Side-chain replacements in a minibinder against a helix-turn-helix protein

The starting design is a 63-residue minibinder with three helices, modelled against a sigma factor-like helix-turn-helix DNA-binding protein from Nocardioides.

Target sequence: MAVIELRTPPPRPQDADAAVDALYRTHWRPLVRLSVLLVGDLGSAERLVEDSFVAMHRHWHRLRDTERAQAYLRTTVVRRCRRSGHGPGRAGIRRVDENGGERKLTDRAVPADAPGSRRDLVLRALQALPETQREVVALRYYLHLSDAEVADTLGIRRRAVDLHLSRGTAALSTAVAEAEALHPAPGPQVR

Starting design: MSLREYFLEIAEKYGFDEKEKKEFEEFFEKFEEFVKKQGGFDEKEVKFDLKISFFLFYALYDI

Computed backbone of the complex, before any changes:
Amino acid sequence: MAVIELRTPPPRPQDADAAVDALYRTHWRPLVRLSVLLVGDLGSAERLVEDSFVAMHRHWHRLRDTERAQAYLRTTVVRRCRRSGHGPGRAGIRRVDENGGERKLTDRAVPADAPGSRRDLVLRALQALPETQREVVALRYYLHLSDAEVADTLGIRRRAVDLHLSRGTAALSTAVAEAEALHPAPGPQVR
Amino acid sequence: MSLREYFLEIAEKYGFDEKEKKEFEEFFEKFEEFVKKQGGFDEKEVKFDLKISFFLFYALYDI
């Protein structure tokens, strides 16, 4: 039960209000969830998505149709997640900070469940993927995008999508198997 | 076994309540639309994709 009430959407200019409102109502939650998969922190995810909607709103006159706006939002969200410095497993940590220009320090995981829970295992596995593999898996399996749409969103070739998807799903399959072991089906076999 | 039957099997295995089942069904409908757009799929590959999609959904359903 995410607390959506903690975040008020920004006011919208009059000229684009109806179109932007409809896109916001439809896509806010899926994009926040996508961003959580990419950066691992709900607060950061909400801010990144909010900024993406502001950017889309300012670009509305160039986009002029809902499908282009959706594509713009996806691309913008991914780009902002990459640049946020809120890389895998750490809110507020930059990928390139004073730690030698590379970042992999982690804290502030999504604070929903105890460590080792099924949710934690899945999110940790996702955060352990190389960045592009994580993005490809999230776009394909959470947003249900085709190979062409994923390639277009990430600016990579379709063959690269196949490779990253194959590698990323192999890694996630391992985490899924581990998560299944934590909560086996109820055992009726005890007399 | 149909894709819907496989989905119900997964939901029962992980003890989803009725609200969680409804949210997953909405998510599954989008997955099903994607499968239809792709044309003929190997059923085994679709079930594998659904399992991955399910666990991503499970990680985020309350957000």

The binder's third helix lies along a largely hydrophobic target surface that includes Val122, Leu126, Tyr141 and Val176. Its second helix rests phenylalanines around target His144, and its tail reaches target Arg33 and Arg119. All structures and binding changes here are computed predictions, with nothing measured in a laboratory. Each round makes replacements in the template, meaning the best design so far, and is compared with it.

Round 1. Binder Ala59 touches target Arg119, Val122 and Leu123, while Ile63 meets target Arg29, Arg33 and Val36. What follows from changing alanine 59 to isoleucine and isoleucine 63 to threonine? Result: Predicted binding is weaker, and the template stays. Ile59 reaches target Leu37, but Thr63 makes no lasting contact, and binder Leu60 loses its backbone hydrogen bond to Arg33. Crowding at 59 or a loosened tail could be responsible.

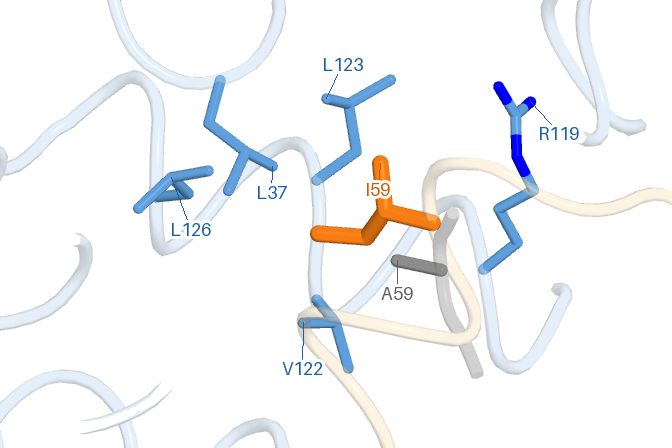
Alanine 59 to isoleucine near target Arg119, Val122 and Leu123, with the old side chain gray, the new one orange and target residues blue. Each close-up shows one of several predicted models, with close polar atoms joined by dashes; only those that persist from model to model count as bonds in the text.

Round 2. Binder Phe48 rests on target Thr169, and Lys51 touches target Val176 and forms a salt bridge with Glu180. How does the design fare with phenylalanine 48 to leucine and lysine 51 to arginine? Result: It ranks about level, so neither is kept. Leu48 only grazes the target, while Arg51 preserves both contacts, as suits another long, positive side chain.

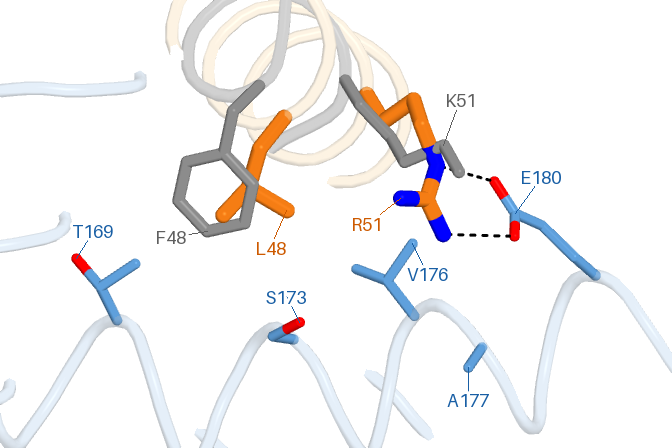
Phenylalanine 48 to leucine and lysine 51 to arginine, with target Thr169, Val176 and Glu180.

Round 3. Binder Leu56 sits among target Leu126, Val137, Tyr141 and Tyr142, and Tyr58 hydrogen-bonds to target Arg118. What do leucine 56 to tyrosine and tyrosine 58 to tryptophan do? Result: They bring a large predicted loss and are dropped. The binder cannot be placed reliably. Tyrosine may be too bulky and polar for the pocket at 56, though tryptophan could also contribute.

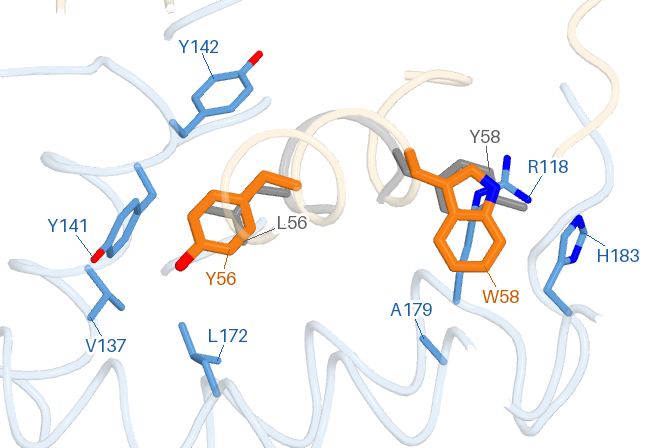
Leucine 56 to tyrosine and tyrosine 58 to tryptophan, with target Arg118, Val137, Tyr141 and Tyr142.

Round 4. Binder Lys30 brushes target His144, and Leu60 lies against target Arg33, Val36, Leu37 and Tyr142. Where do lysine 30 to alanine and leucine 60 to valine leave the design? Result: It comes out ahead in the prediction and becomes the template. Val60 keeps leucine's contacts, Ala30 settles against His144, and binder Phe27 gains a backbone hydrogen bond there. Smaller side chains may allow a closer fit, but the credit cannot be divided.

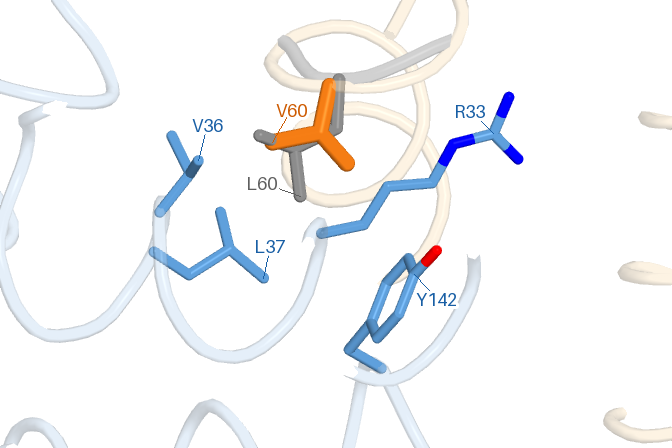
Leucine 60 to valine, with target Arg33, Val36, Leu37 and Tyr142.

Round 5. Binder Ile52 touches target Tyr141, and Val60 covers the patch around target Val36 and Leu37. What happens with isoleucine 52 to tryptophan and valine 60 to glutamate? Result: Computed binding goes down sharply, and the template stands. No dependable binding arrangement emerges. An oversized ring at 52 or a charge against the hydrophobic patch could each explain it.

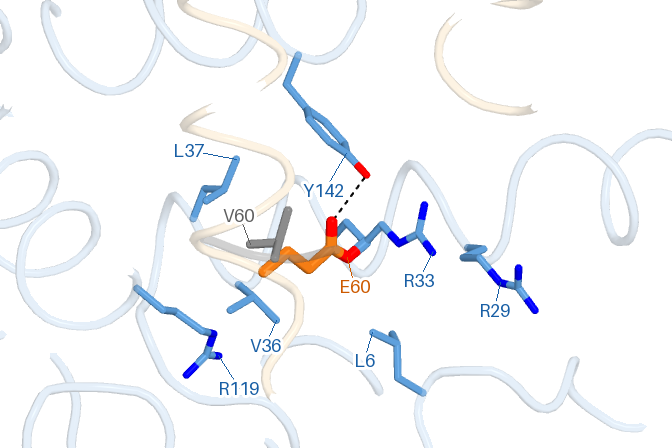
Valine 60 to glutamate, with target Arg33, Val36, Leu37 and Tyr142.

Round 6. Binder Lys13 grazes target Glu180 and His183, while Phe55 spans target Arg118, Val122, Val176, Ala179 and Glu180. What is the effect of lysine 13 to glutamate and phenylalanine 55 to aspartate? Result: Predicted binding is essentially unchanged, and neither is adopted. Glu13 has no stable contact. Asp55 still touches Val122 and forms a salt bridge with Arg118, which may offset the lost packing.

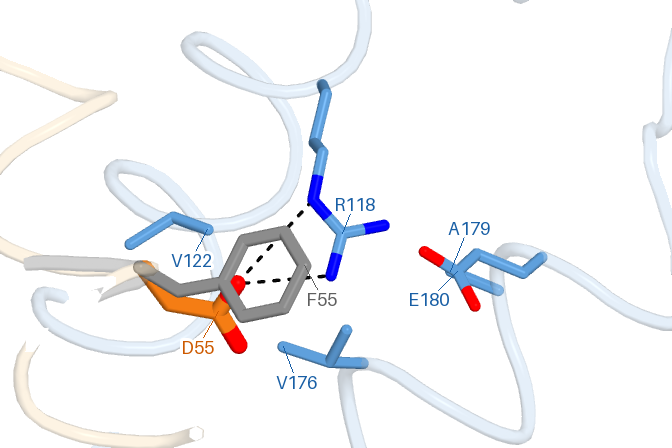
Phenylalanine 55 to aspartate, with target Arg118, Val122 and Val176.

Round 7. Binder Lys51 pairs with target Glu180, and Ala59 touches target Val122 and Leu123, its backbone bonded to Arg119. How do lysine 51 to glutamate and alanine 59 to glutamate compare? Result: The variant ranks lower and is set aside. Glu51 loses the salt bridge and its other contacts. Glu59 lies against Leu37, Arg119, Val122 and Leu123 without forming a salt bridge. Either charge may be poorly placed.

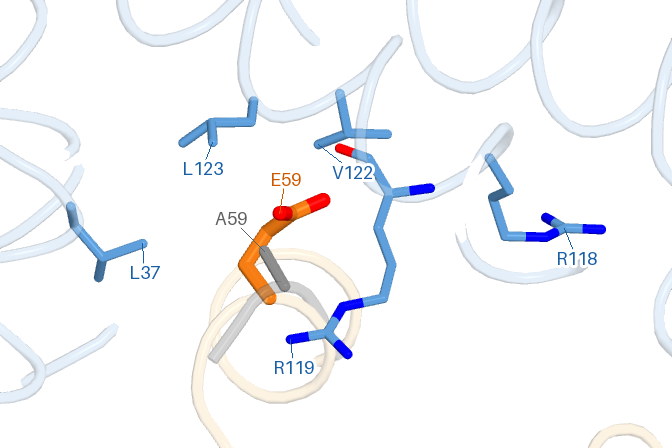
Alanine 59 to glutamate, with target Leu37, Arg119, Val122 and Leu123.

Round 8. Binder Ala59 still sits beside target Arg119, Val122 and Leu123. What about alanine 59 to arginine alone? Result: This is a predicted loss, so alanine stays. Arg59 no longer touches Val122 and brings its positive charge close to Arg119. Since the hydrophobic and acidic variants also fall behind, albeit with accompanying replacements, limited room is a plausible common cause.

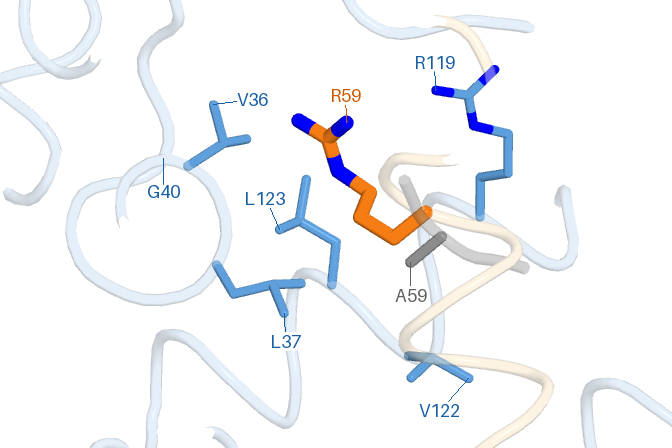
Alanine 59 to arginine, with target Arg119, Val122 and Leu123.

Round 9. Binder Phe55 spreads from target Arg118 and Val122 across to Val176, Ala179 and Glu180. What does phenylalanine 55 to glutamine change? Result: Computed binding holds roughly steady, and the template is retained. Gln55 touches only Val176, while binder Tyr14 gains a hydrogen bond to Arg118. Together with round 6, this suggests the ring is dispensable despite its broad contact.

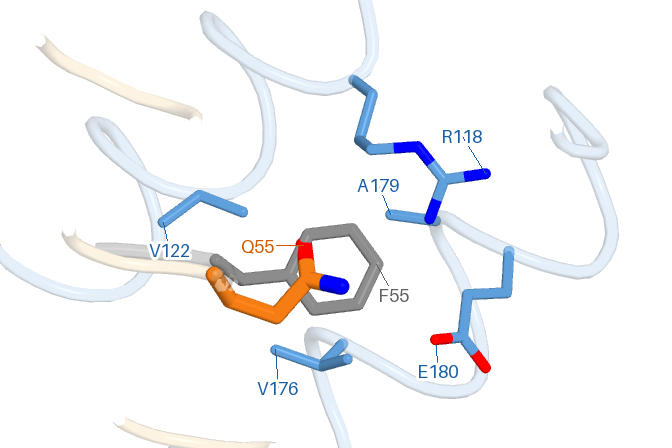
Phenylalanine 55 to glutamine, with target Arg118, Val122 and Val176.

Round 10. Binder Ala30 and Phe31 both rest on target His144. How does the prediction respond to alanine 30 to phenylalanine and phenylalanine 31 to methionine? Result: The design comes out far behind and is discarded. Both new residues touch His144, but binder Phe27 loses its hydrogen bond there and its packing against target Tyr142. That bond also disappears in rounds 6 and 9 at little cost, so disturbed packing of the second helix seems the likelier cause.

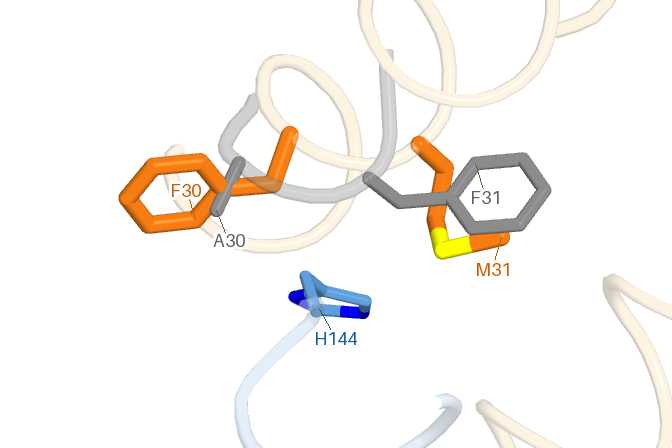
Alanine 30 to phenylalanine and phenylalanine 31 to methionine, with target His144.

Round 11. Binder Ile52 contacts only target Tyr141. What comes of isoleucine 52 to methionine? Result: Predicted binding is stronger, making this the new template. Met52 keeps Tyr141 and reaches target Thr169, Leu172, Ser173 and Val176. Binder Asp49 trades its hydrogen bond to Tyr141 for a salt bridge with target Arg140. A flexible, unbranched hydrophobic chain probably fills space that isoleucine cannot reach.

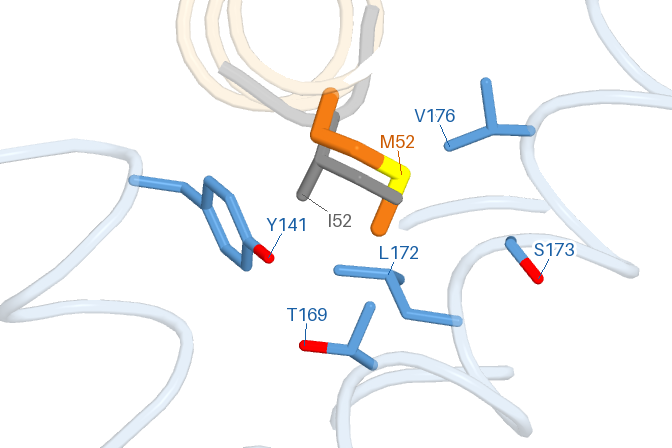
Isoleucine 52 to methionine, with target Tyr141, Thr169, Leu172, Ser173 and Val176.

Round 12. Binder Glu9 has no regular target contact, and Tyr61, in the tail, makes a backbone hydrogen bond to target Arg33. What follows from glutamate 9 to aspartate and tyrosine 61 to valine? Result: The pair gives a predicted gain and enters the template. Asp9 remains off the interface and Val61 keeps the bond. Nearby, binder Tyr58 and Asp62 gain contacts with target Arg119 while Ala59 loses one. These shifts do not clearly explain the gain.

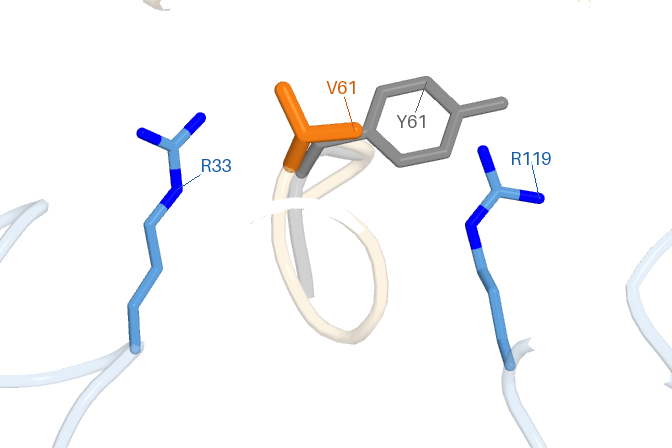
Tyrosine 61 to valine, with target Arg33 and Arg119.

Round 13. Binder Met52 now lies against target Tyr141, Leu172, Ser173 and Val176. How does methionine 52 to lysine fare? Result: Computed binding goes down, so methionine remains. Lys52 touches Tyr141, Thr169 and Leu172 but gives up Ser173 and Val176, and binder Phe48 loses its packing. Lysine has similar reach, but its charge probably suits this largely nonpolar site less well.

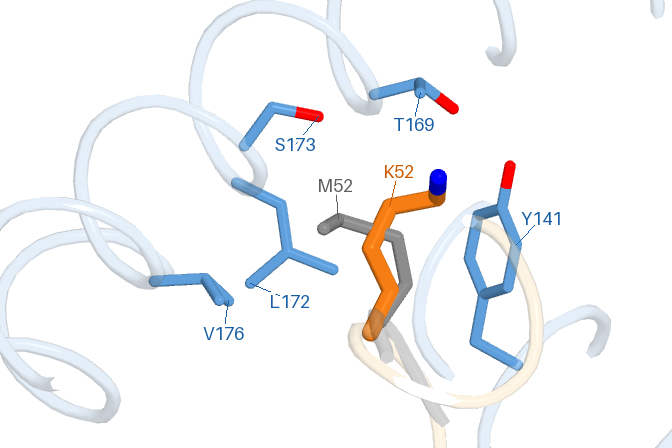
Methionine 52 to lysine, with target Tyr141, Thr169, Leu172 and Val176.

Round 14. Binder Phe34 covers target Arg140, His144, Leu145 and Ser146, and Tyr58 leans on target Arg118 and Arg119. What happens with phenylalanine 34 to tyrosine and tyrosine 58 to arginine? Result: The design ranks much lower, leaving the template unchanged. Tyr34 adds a hydrogen bond to Arg140 but loses Ser146. Arg58 loses Arg119 and sits close to the like-charged Arg118. Repulsion is a plausible cause, although neither replacement is tested alone.

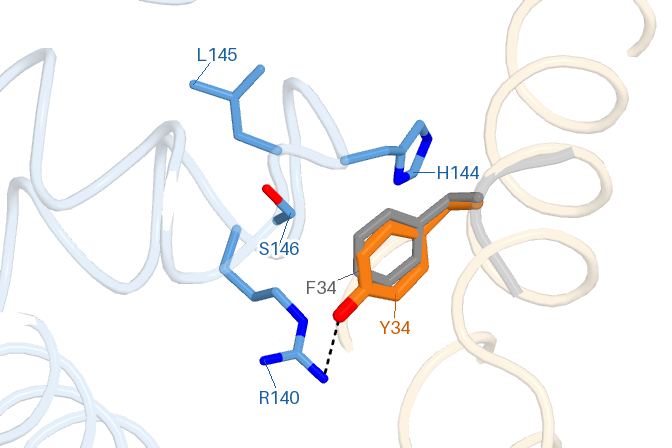
Phenylalanine 34 to tyrosine, with target Arg140, His144, Leu145 and Ser146.

Round 15. Binder Phe57 makes only glancing contact with target Arg33 and Tyr142. What does phenylalanine 57 to methionine do? Result: Predicted binding is far weaker, and phenylalanine is kept. Met57 rests against Tyr142, while binder Val60 loses its contact there. That hardly accounts for so large a drop. The ring may instead support the binder's own fold.

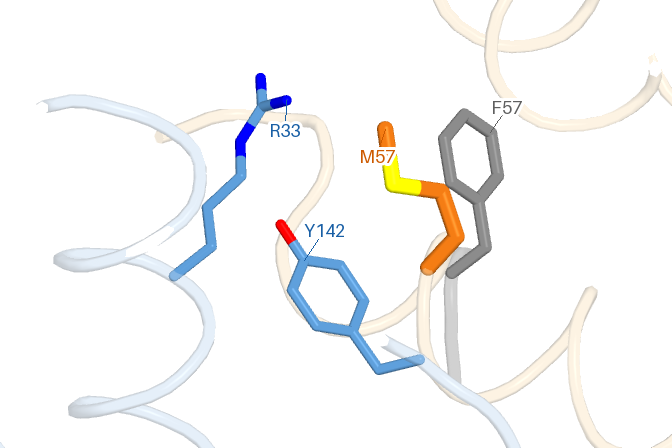
Phenylalanine 57 to methionine, with target Arg33 and Tyr142.

Round 16. Binder Leu56 is surrounded by target Leu126, Tyr141, Tyr142 and Leu172. What is the effect of leucine 56 to arginine? Result: The predicted loss is large, and leucine stays. As with the tyrosine variant, the model finds no trustworthy placement. This pocket probably has little tolerance for a larger, more polar side chain.

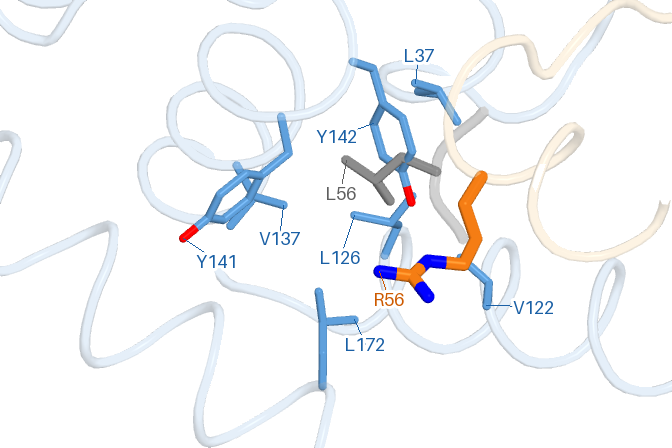
Leucine 56 to arginine, with target Leu126, Tyr141, Tyr142 and Leu172.

The best design overall is the template from round 12. It carries glutamate 9 to aspartate, lysine 30 to alanine, isoleucine 52 to methionine, leucine 60 to valine and tyrosine 61 to valine. It ranks far higher than the start, with a confidently predicted interface.

Final design: MSLREYFLDIAEKYGFDEKEKKEFEEFFEAFEEFVKKQGGFDEKEVKFDLKMSFFLFYAVVDI

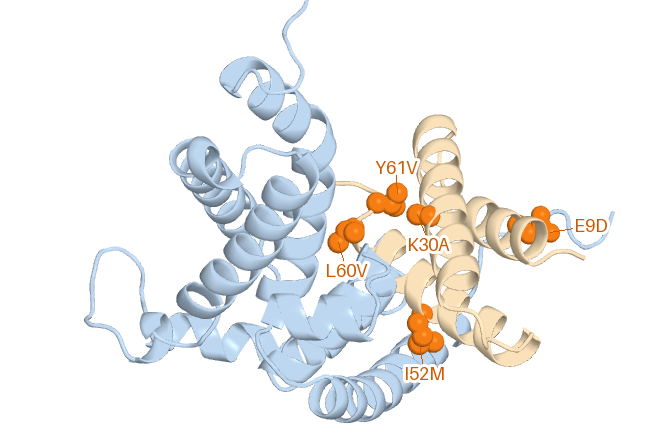
The whole final complex, with the target pale blue, the binder pale orange and side chains that differ from the start as orange spheres.

Against this target, the predictions favor a hydrophobic face on the binder's third helix: leucine at 56 in the pocket by target Leu126 and Tyr142, flexible methionine at 52 between target Tyr141 and Val176, and small alanine at 59. Phenylalanine is favored at 57 despite its slight target contact, whereas 55 tolerates polar residues.

Evidence from paired replacements is less certain. It points to valine at binder 60 and 61, a hydrophobic residue at 63, tyrosine at 58, a positive charge at 51 facing target Glu180, and a small residue at 30 amid the phenylalanines around target His144. The predictions argue against charge at 52 or 56, extra bulk at 56 or 59, and probably arginine beside target Arg118 and Arg119.